User: The target is an HTH marR-type domain-containing protein: MSEPDQRLYFLLQRAAHQLRTAADRRCVTAAGITTVQLGALFAVEDRPGITQQQLARTLGLRESAVTGLVTRLTTAGLLAKGAHPSEHRAVVLELTDAGAVALDAARPEIDRFNTELRELLGDDGFSRTAAALHRIVHGEE

The starting nanobody, numbered sequentially along its chain: QLQLVESGGGLVQAGGSMRLSCAASRNIRDLYLGWHRQAPGKQRELVAKIEYEYPDYADSVKGRFTISRDNTKNTVYLQMNSLKVEDTAVYYCAAYEYQYSRRYWGQGTQVTVSS

Backbone model:
């Protein structure tokens, strides 16, 4: 491969892995949870009463992966299952007090991580990269 | 800190139209933006959000409401058409920075739809 390699698929996979590894280390140290777990807690905070199916769509994960994630988070006491307010047989997810504490502990690290990325890429680079990735994630479908 | 100031609310007849504006105190280019509403005795609910150029809507307003943004004016809009009495609520502008790690709210603007 000549330098630099501009095949975006491979670059994105390498960057995502390196960023996830670094972010997981910080989040585990600060809040005792991984970034995937943190993402789930944020999604429930943003939309209390979200279902597991809705959470899977929000996170871009298969439902089976979300089932395991939710089980671990409820066992850890960070999420709770509740009754749907208008459909009594439906089960929804809510953030517990412990889950809120974990989110609050992680917020400064998430803020710092994004600030470091902005410093690395520069303001214009960060904004253009984020817009391009958002287009890849949402723009075709 | 980010301050959000809504304007454009008021009284409107059912079937009518109204446009809400939300002015931000700084650059909104990298922010996700949205509108929420809270009717008397109900929980606050998401009405519309826009992530960069991609809008998303609650089912109850899809096809009637349009969210848009003007990054040069640091402003987000909600165009509300074919208004119904059940759209009566206090409407809040929201912004999300660094994904979901920070959220900001405006103080709200009242929208009242009379029959």
């Amino acid at each position: 491969m000549s330098e630099p390699d501009q095949r975006l698929y491979f670059l994105l996979q390498r960057a995502a892995h390196q960023l996830r590894t670094a972010a997981d280390r910080r989040c585990v140290t600060a809040a005792g949870i991984t970034t995937v777990q943190l993402g789930a807690l944020f999604a429930v905070e943003d939309r209390p009463g979200i279902t597991q199916q809705q959470l899977a769509r929000t996170l871009g994960l298969r439902e089976s992966a979300v089932t395991g994630l939710v089980t671990r988070l409820t066992t850890a006491g960070l999420l709770a299952k509740g009754a749907h307010p208008s459909e009594h047989r439906a089960v929804v997810l809510e953030l517990t007090d412990a889950g809120a504490v974990a989110l609050d502990a992680a917020r400064p690290e998430i803020d710092r991580f994004n600030t470091e990325l902005r410093e690395l890429l520069g303001d214009d680079g960060f904004s253009r990269t984020a817009a391009a990735l958002h287009r890849i994630v949402h723009g075709e479908e | 800190q980010l301050q959000l100031v809504e304007s454009g609310g008021g009284l409107v007849q059912a079937g009518g139209s109204m446009r809400l504006s939300c002015a931000a105190s700084r650059n909104i280019r990298d922010l996700y933006l949205g509108w929420h509403r809270q009717a008397p005795g109900k929980q606050r609910e998401l009405v519309a959000k826009i992530e960069y150029e991609y809008p998303d809507y609650a089912d109850s307003v899809k096809g009637r409401f349009t969210i848009s943004r003007d990054n040069t004016k640091n402003t987000v809009y909600l165009q509300m058409n074919s208004l119904k009495v059940e759209d009566t609520a206090v409407y809040y502008c929201a912004a999300y920075e660094y994904q979901y790690s920070r959220r900001y709210w405006g103080q709200g603007t009242q929208v009242t739809v009379s029959s």

Expert: All structures and effects on binding here are computed predictions, not measurements.

User: The first candidate makes Tyr96→Ala and Tyr100→His in the binder's CDR3. Tyr96 grazes target Asp46, while Tyr100 lies against Phe42 and Asp46 and has a backbone hydrogen bond with Arg107. What happens?

Expert: It comes out far ahead in the prediction and becomes the baseline. Ala96 makes no lasting contact. His100 keeps target Phe42 and Arg107 and trades Asp46 for Ile110, although salt bridges to Asp111 and Glu45 disappear elsewhere. Smaller side chains may seat the loop better, but neither substitution can be credited alone.

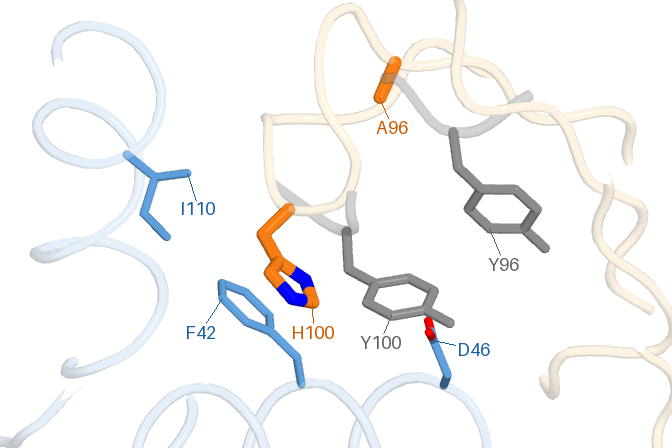
Tyr96→Ala and Tyr100→His near target Phe42, Asp46 and Ile110, with old side chains gray, new ones orange and target residues blue. Dashes in these pictures mark polar contacts in a single prediction; only those that persist from model to model count as bonds in the text.

User: What about His100→Phe, at that contact with target Phe42, Ile110 and Arg107?

Expert: Predicted binding is greatly reduced. Phe100 touches target Leu38, Gly39, Phe42 and Ile110, but the Arg107 bond is lost, as is binder Ser101's bond to Asp111. A wholly nonpolar ring may draw the loop away from its polar partners.

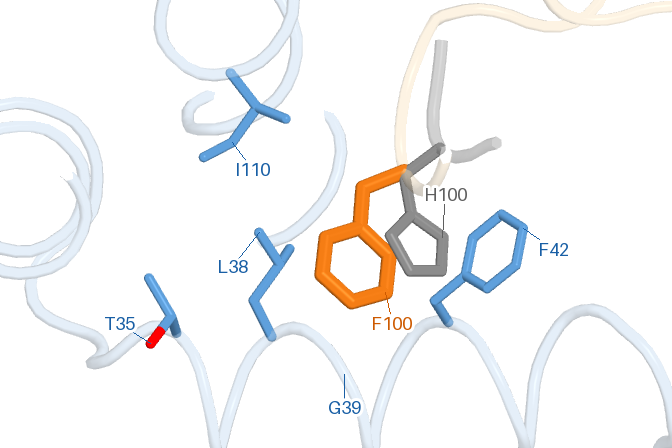
His100→Phe beside target Leu38, Gly39, Phe42 and Ile110.

User: Ala58 in CDR2 only brushes target Arg47. How does Ala58→Gln fare?

Expert: It is expected to help, and joins the baseline. Gln58 also just brushes Arg47, so the contacts do not explain the gain.

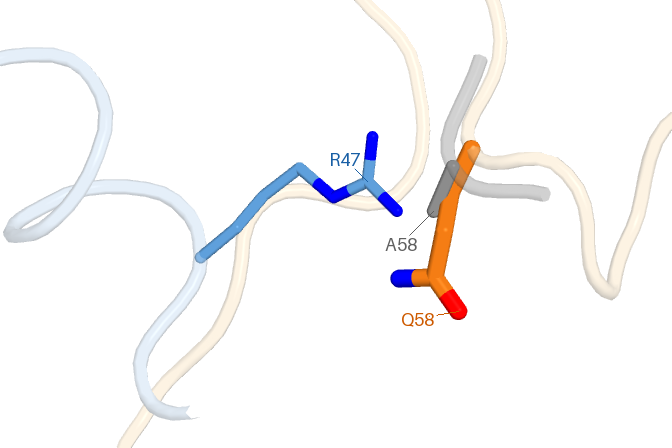
Ala58→Gln beside target Arg47.

User: Tyr54 in CDR2 rests against target His134, Arg135 and His138. What does Tyr54→Gly do?

Expert: This candidate comes out behind in the prediction. Gly54 has no stable contact, and the binder shifts, with its Glu53 reaching target His138 and its Lys49 pairing with Asp46. The ring probably helps hold CDR2 on this helix.

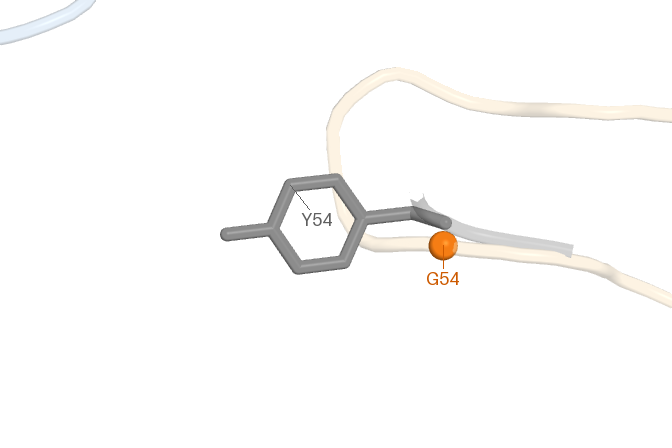
Tyr54→Gly, with the old binder superimposed on the new pose.

User: In CDR3, Gln99 skims target Ile110 and Ser101 has a backbone hydrogen bond with Arg107. What about Gln99→Glu with Ser101→Gly?

Expert: The pair is expected to hurt considerably. Glu99 sits near target Asp46, Gly101 lacks the Arg107 bond, and binder Tyr98 lets go of Arg118 and Phe126 while engaging Asp111. Repulsion between the acids and a looser backbone may rearrange the loop.

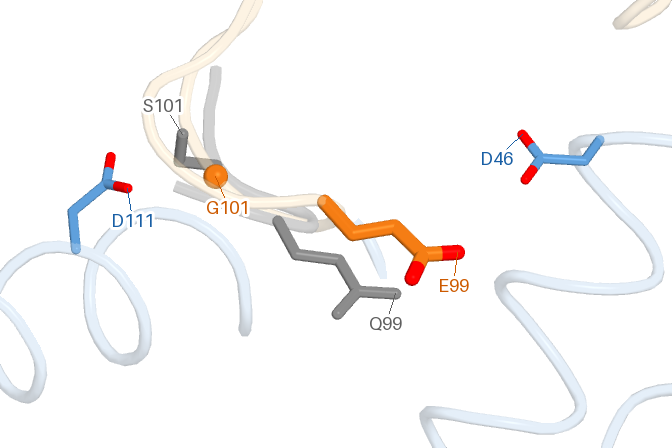
Gln99→Glu and Ser101→Gly near target Asp46 and Asp111.

User: Consider Glu51→Asp and Tyr54→Asn in CDR2, plus Arg102→His in CDR3. Glu51 touches target His134, Tyr54 covers His134, Arg135 and His138, and Arg102 hardly reaches Asp111.

Expert: A weaker binder is expected. Asp51 scarcely meets target His134, Asn54 hydrogen-bonds to it and touches His138 but misses Arg135, and His102 only grazes Arg107 and Asp111. The shorter CDR2 side chains may cover the helix less well.

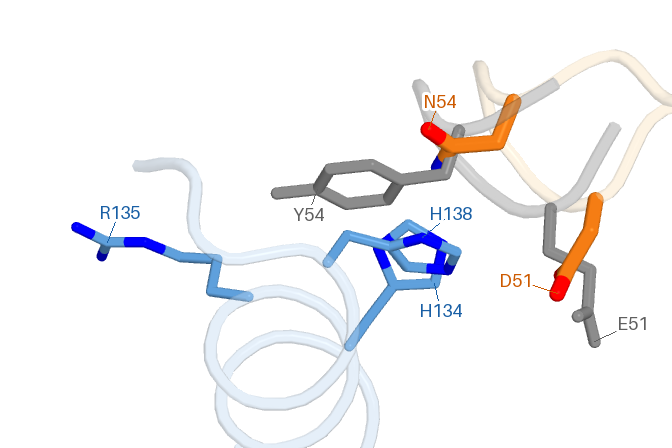
Glu51→Asp and Tyr54→Asn near target His134, Arg135 and His138.

User: Suppose Leu33→Met in CDR1 accompanies Gln99→Glu and Ser101→Gly. Leu33 has no regular target contact, Gln99 skims Ile110, and Ser101 bonds to Arg107.

Expert: This comes out ahead in the prediction, and all three enter the baseline. Gly101 retains the backbone bond to target Arg107, Glu99 skims Ile110, and binder Arg102 gains a backbone bond to Asp111. The other two substitutions fared badly without Met33, so it makes the difference here. Since it has no regular target contact either, it may act by changing how CDR3 is supported.

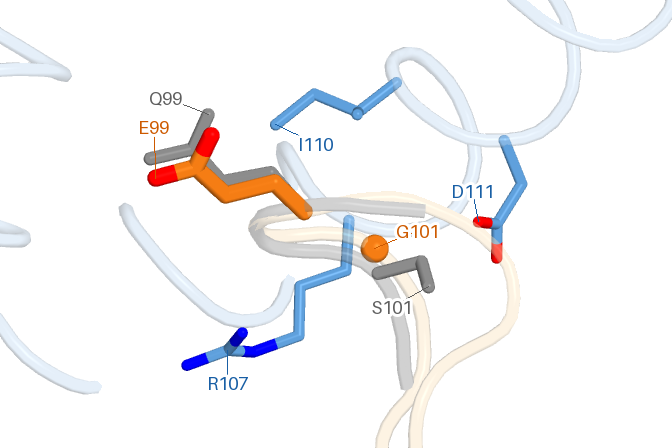
Gln99→Glu and Ser101→Gly near target Arg107, Ile110 and Asp111.

User: Tyr98 in CDR3 nestles against target Asp111, Asn114 and Phe126 and hydrogen-bonds to Arg118. What follows from Tyr98→Leu?

Expert: Predicted binding is sharply reduced. Leu98 touches only target Ile110 and Asn114. It probably lacks the reach to fill this site, and has no hydroxyl to offer Arg118.

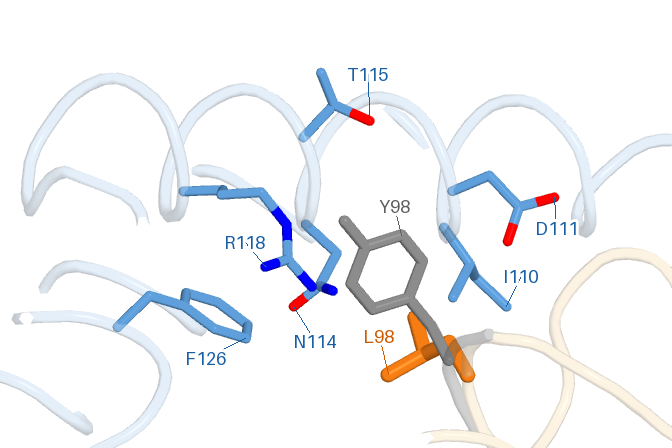
Tyr98→Leu among target Ile110, Asp111, Asn114, Arg118 and Phe126.

User: And Gly101→Asp with Arg102→Gln? These CDR3 residues have backbone bonds with target Arg107 and Asp111, respectively.

Expert: The candidate falls far behind in the prediction, with no reliable placement on the target. There are no contacts to interpret, though making the loop more negative near target Asp111 could be unfavorable.

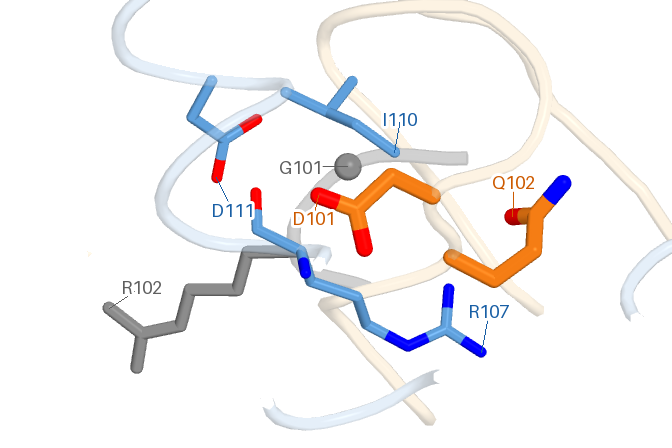
Gly101→Asp and Arg102→Gln, overlaid on the baseline pose near target Arg107, Ile110 and Asp111.

User: Binder Glu51 now touches and hydrogen-bonds to target His134, while His100 meets Phe42 and bonds to Arg107. What about Glu51→His with His100→Tyr?

Expert: Predicted binding is essentially unchanged, and the baseline stays. His51 preserves both interactions with target His134. Tyr100 keeps Phe42 without the Arg107 bond, and binder Arg103 gains a salt bridge to Asp46. These polar rings seem acceptable together, though opposing effects could cancel.

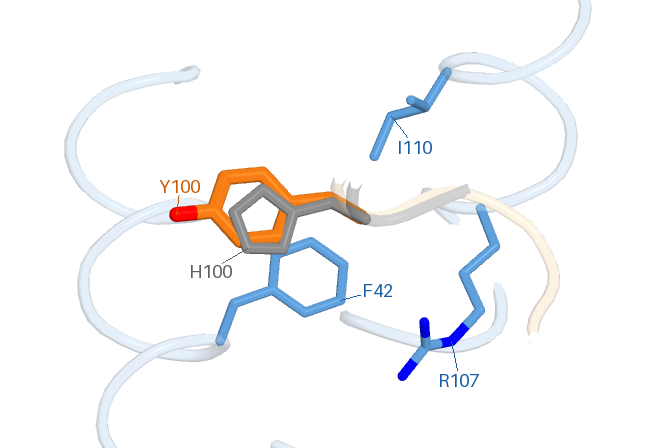
His100→Tyr beside target Phe42, Arg107 and Ile110.

User: Take Asp30→Ile, Tyr52→Phe and Tyr98→Asn, one in each CDR. Asp30 grazes target Ser127, Tyr52 lies on Ala130 and His134, and Tyr98 engages Asp111, Asn114, Arg118 and Phe126.

Expert: Together they are expected to hurt. Ile30 has no lasting contact, Phe52 keeps the same partners, and Asn98 offers only a hydrogen bond to target Asp111. Losing the ring at 98 is a plausible cause, though it is not isolated.

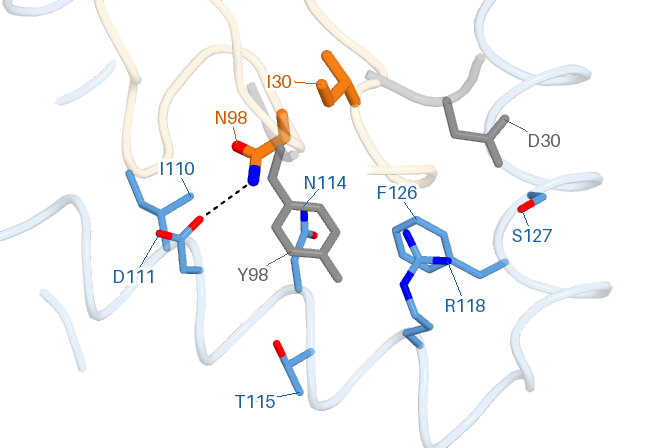
Asp30→Ile and Tyr98→Asn near target Asp111, Asn114, Arg118, Phe126 and Ser127.

User: How about Tyr98→Phe, His100→Tyr and Gly101→Ser? Tyr98 has those same partners, His100 touches target Phe42, and both His100 and Gly101 bond to Arg107.

Expert: This is expected to be a much weaker binder. Phe98 touches target Ile110 and Asn114, Tyr100 meets Gly39 and Phe42, and Ser101 makes only glancing contacts, leaving neither Arg107 bond. Like leucine, Phe98 misses Arg118 and Phe126, suggesting that the hydroxyl matters, although the other substitutions may contribute.

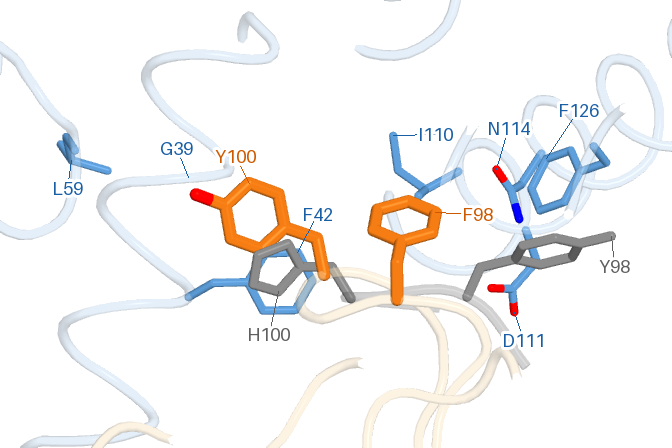
Tyr98→Phe and His100→Tyr near target Gly39, Phe42, Ile110, Asn114 and Phe126.

User: What if His100→Asp and Gly101→Leu replace the residues holding target Phe42 and Arg107?

Expert: Predicted binding drops steeply, and no dependable pose emerges. Aspartate may suit the nonpolar Phe42 poorly, and leucine may crowd the loop, but there are no contacts to confirm either idea.

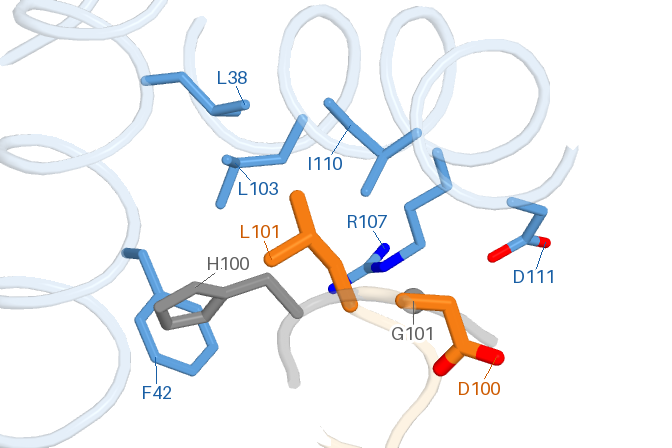
His100→Asp and Gly101→Leu near target Phe42, Arg107, Ile110 and Asp111.

User: How does Tyr54→Leu do, where the CDR2 ring covers target His134, Arg135 and His138?

Expert: It comes out behind in the prediction. Leu54 keeps both histidines but loses Arg135. Glycine and asparagine also miss that residue, so the broad ring probably spans the helix better.

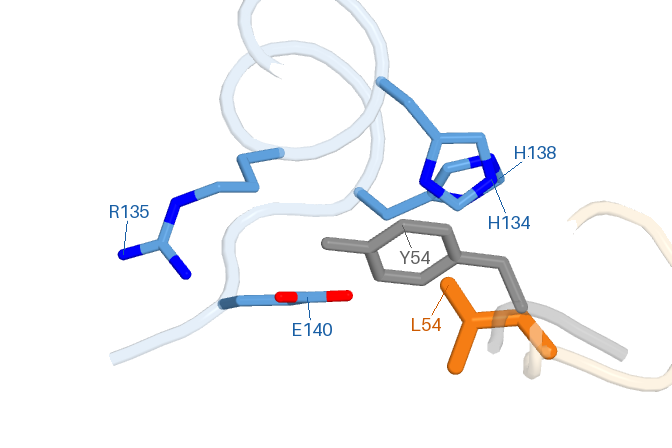
Tyr54→Leu beside target His134, Arg135 and His138.

User: What about Tyr54→Asn with Tyr98→Lys? The first tyrosine covers that same patch, and the second meets target Asp111, Asn114, Arg118 and Phe126.

Expert: A far weaker binder is expected, and its position is uncertain. Removing both rings may loosen two anchors at once, and lysine could be repelled by target Arg118.

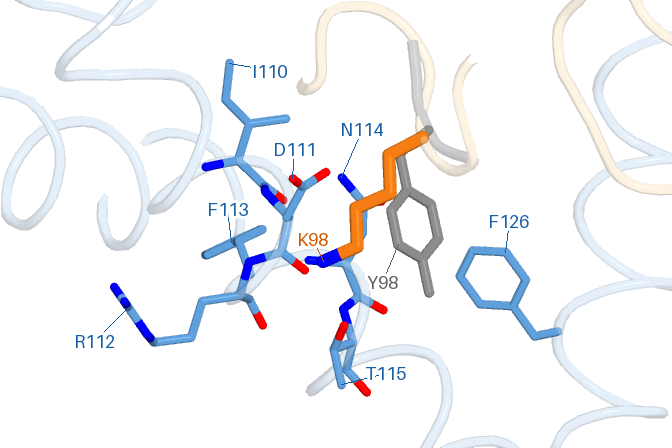
Tyr98→Lys, overlaid on the baseline pose near target Asp111, Asn114 and Phe126.

User: Consider Glu51→Asp, Tyr52→Phe and Gly101→Gln. Glu51 bonds to target His134, Tyr52 lies on Ala130 and His134, and Gly101 bonds to Arg107.

Expert: The prediction puts this far behind, without a trustworthy pose. Asp51 and Phe52 each appeared in candidates that still docked, so bulk at 101 is a suspect, though the combination could be responsible.

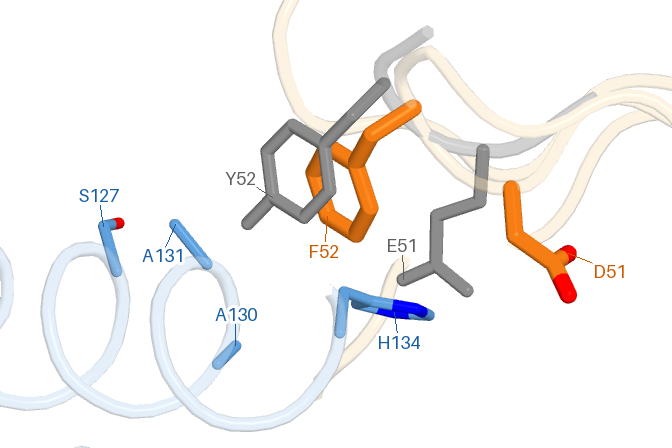
Glu51→Asp and Tyr52→Phe, overlaid on the baseline pose near target Ala130 and His134.

User: And Glu99→Met with His100→Leu in CDR3? Glu99 skims target Ile110, while His100 touches Phe42 and bonds to Arg107.

Expert: Predicted binding is reduced. Met99 still only skims target Ile110, and Leu100 meets Leu38 and Phe42 without the Arg107 bond. Binder Glu51 also loses its bond to His134. As with phenylalanine, a nonpolar residue at 100 may pull the loop toward Leu38.

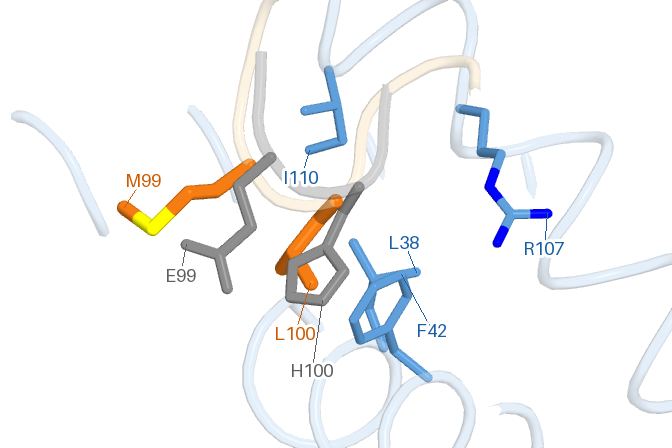
Glu99→Met and His100→Leu near target Leu38, Phe42, Arg107 and Ile110.

User: Which design is best overall?

Expert: The baseline carrying Leu33→Met, Ala58→Gln, Tyr96→Ala, Gln99→Glu, Tyr100→His and Ser101→Gly. It comes out far ahead of the start in the prediction, with a confidently modelled interface.

Its sequence: QLQLVESGGGLVQAGGSMRLSCAASRNIRDLYMGWHRQAPGKQRELVAKIEYEYPDYQDSVKGRFTISRDNTKNTVYLQMNSLKVEDTAVYYCAAAEYEHGRRYWGQGTQVTVSS

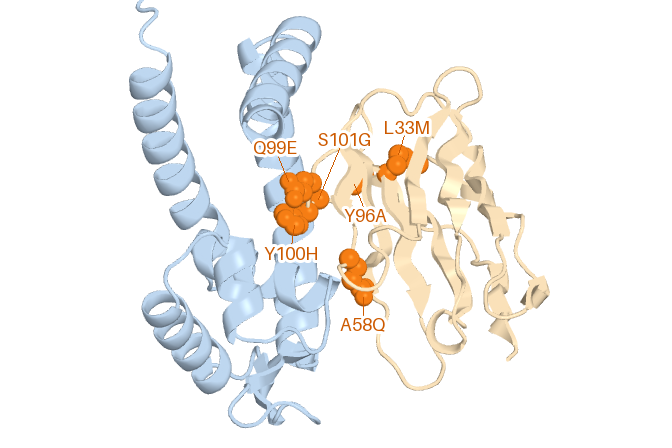
The final complex, with the target pale blue, the binder pale orange and side chains that differ from the start as orange spheres.

User: What does this target want from a binder?

Expert: In CDR3, the predictions favor tyrosine at 98, lying against target Asp111, Asn114 and Phe126 and bonding to Arg118. Position 100 suits a ring with a polar group, such as histidine, against target Phe42. Backbone bonds link binder positions 100 to 102 with target Arg107 and Asp111, and binder Arg103 pairs with Glu45. Position 101 is best kept small, and the Glu99 and Gly101 pair is favored only alongside Met33.

In CDR2, they favor a hydrogen-bonding side chain at 51 long enough to reach target His134, with rings at 52 and 54 along that helix. The framework contributes too: binder Gln43 and Glu45 touch target Pro48, Leu46 bonds through its backbone to target Asp46, and Asp59 pairs with target Arg47.

The predictions argue against replacing Tyr54 or Tyr98, placing a purely nonpolar residue at 100, and, on the evidence of combined substitutions, adding bulk or negative charge at 101.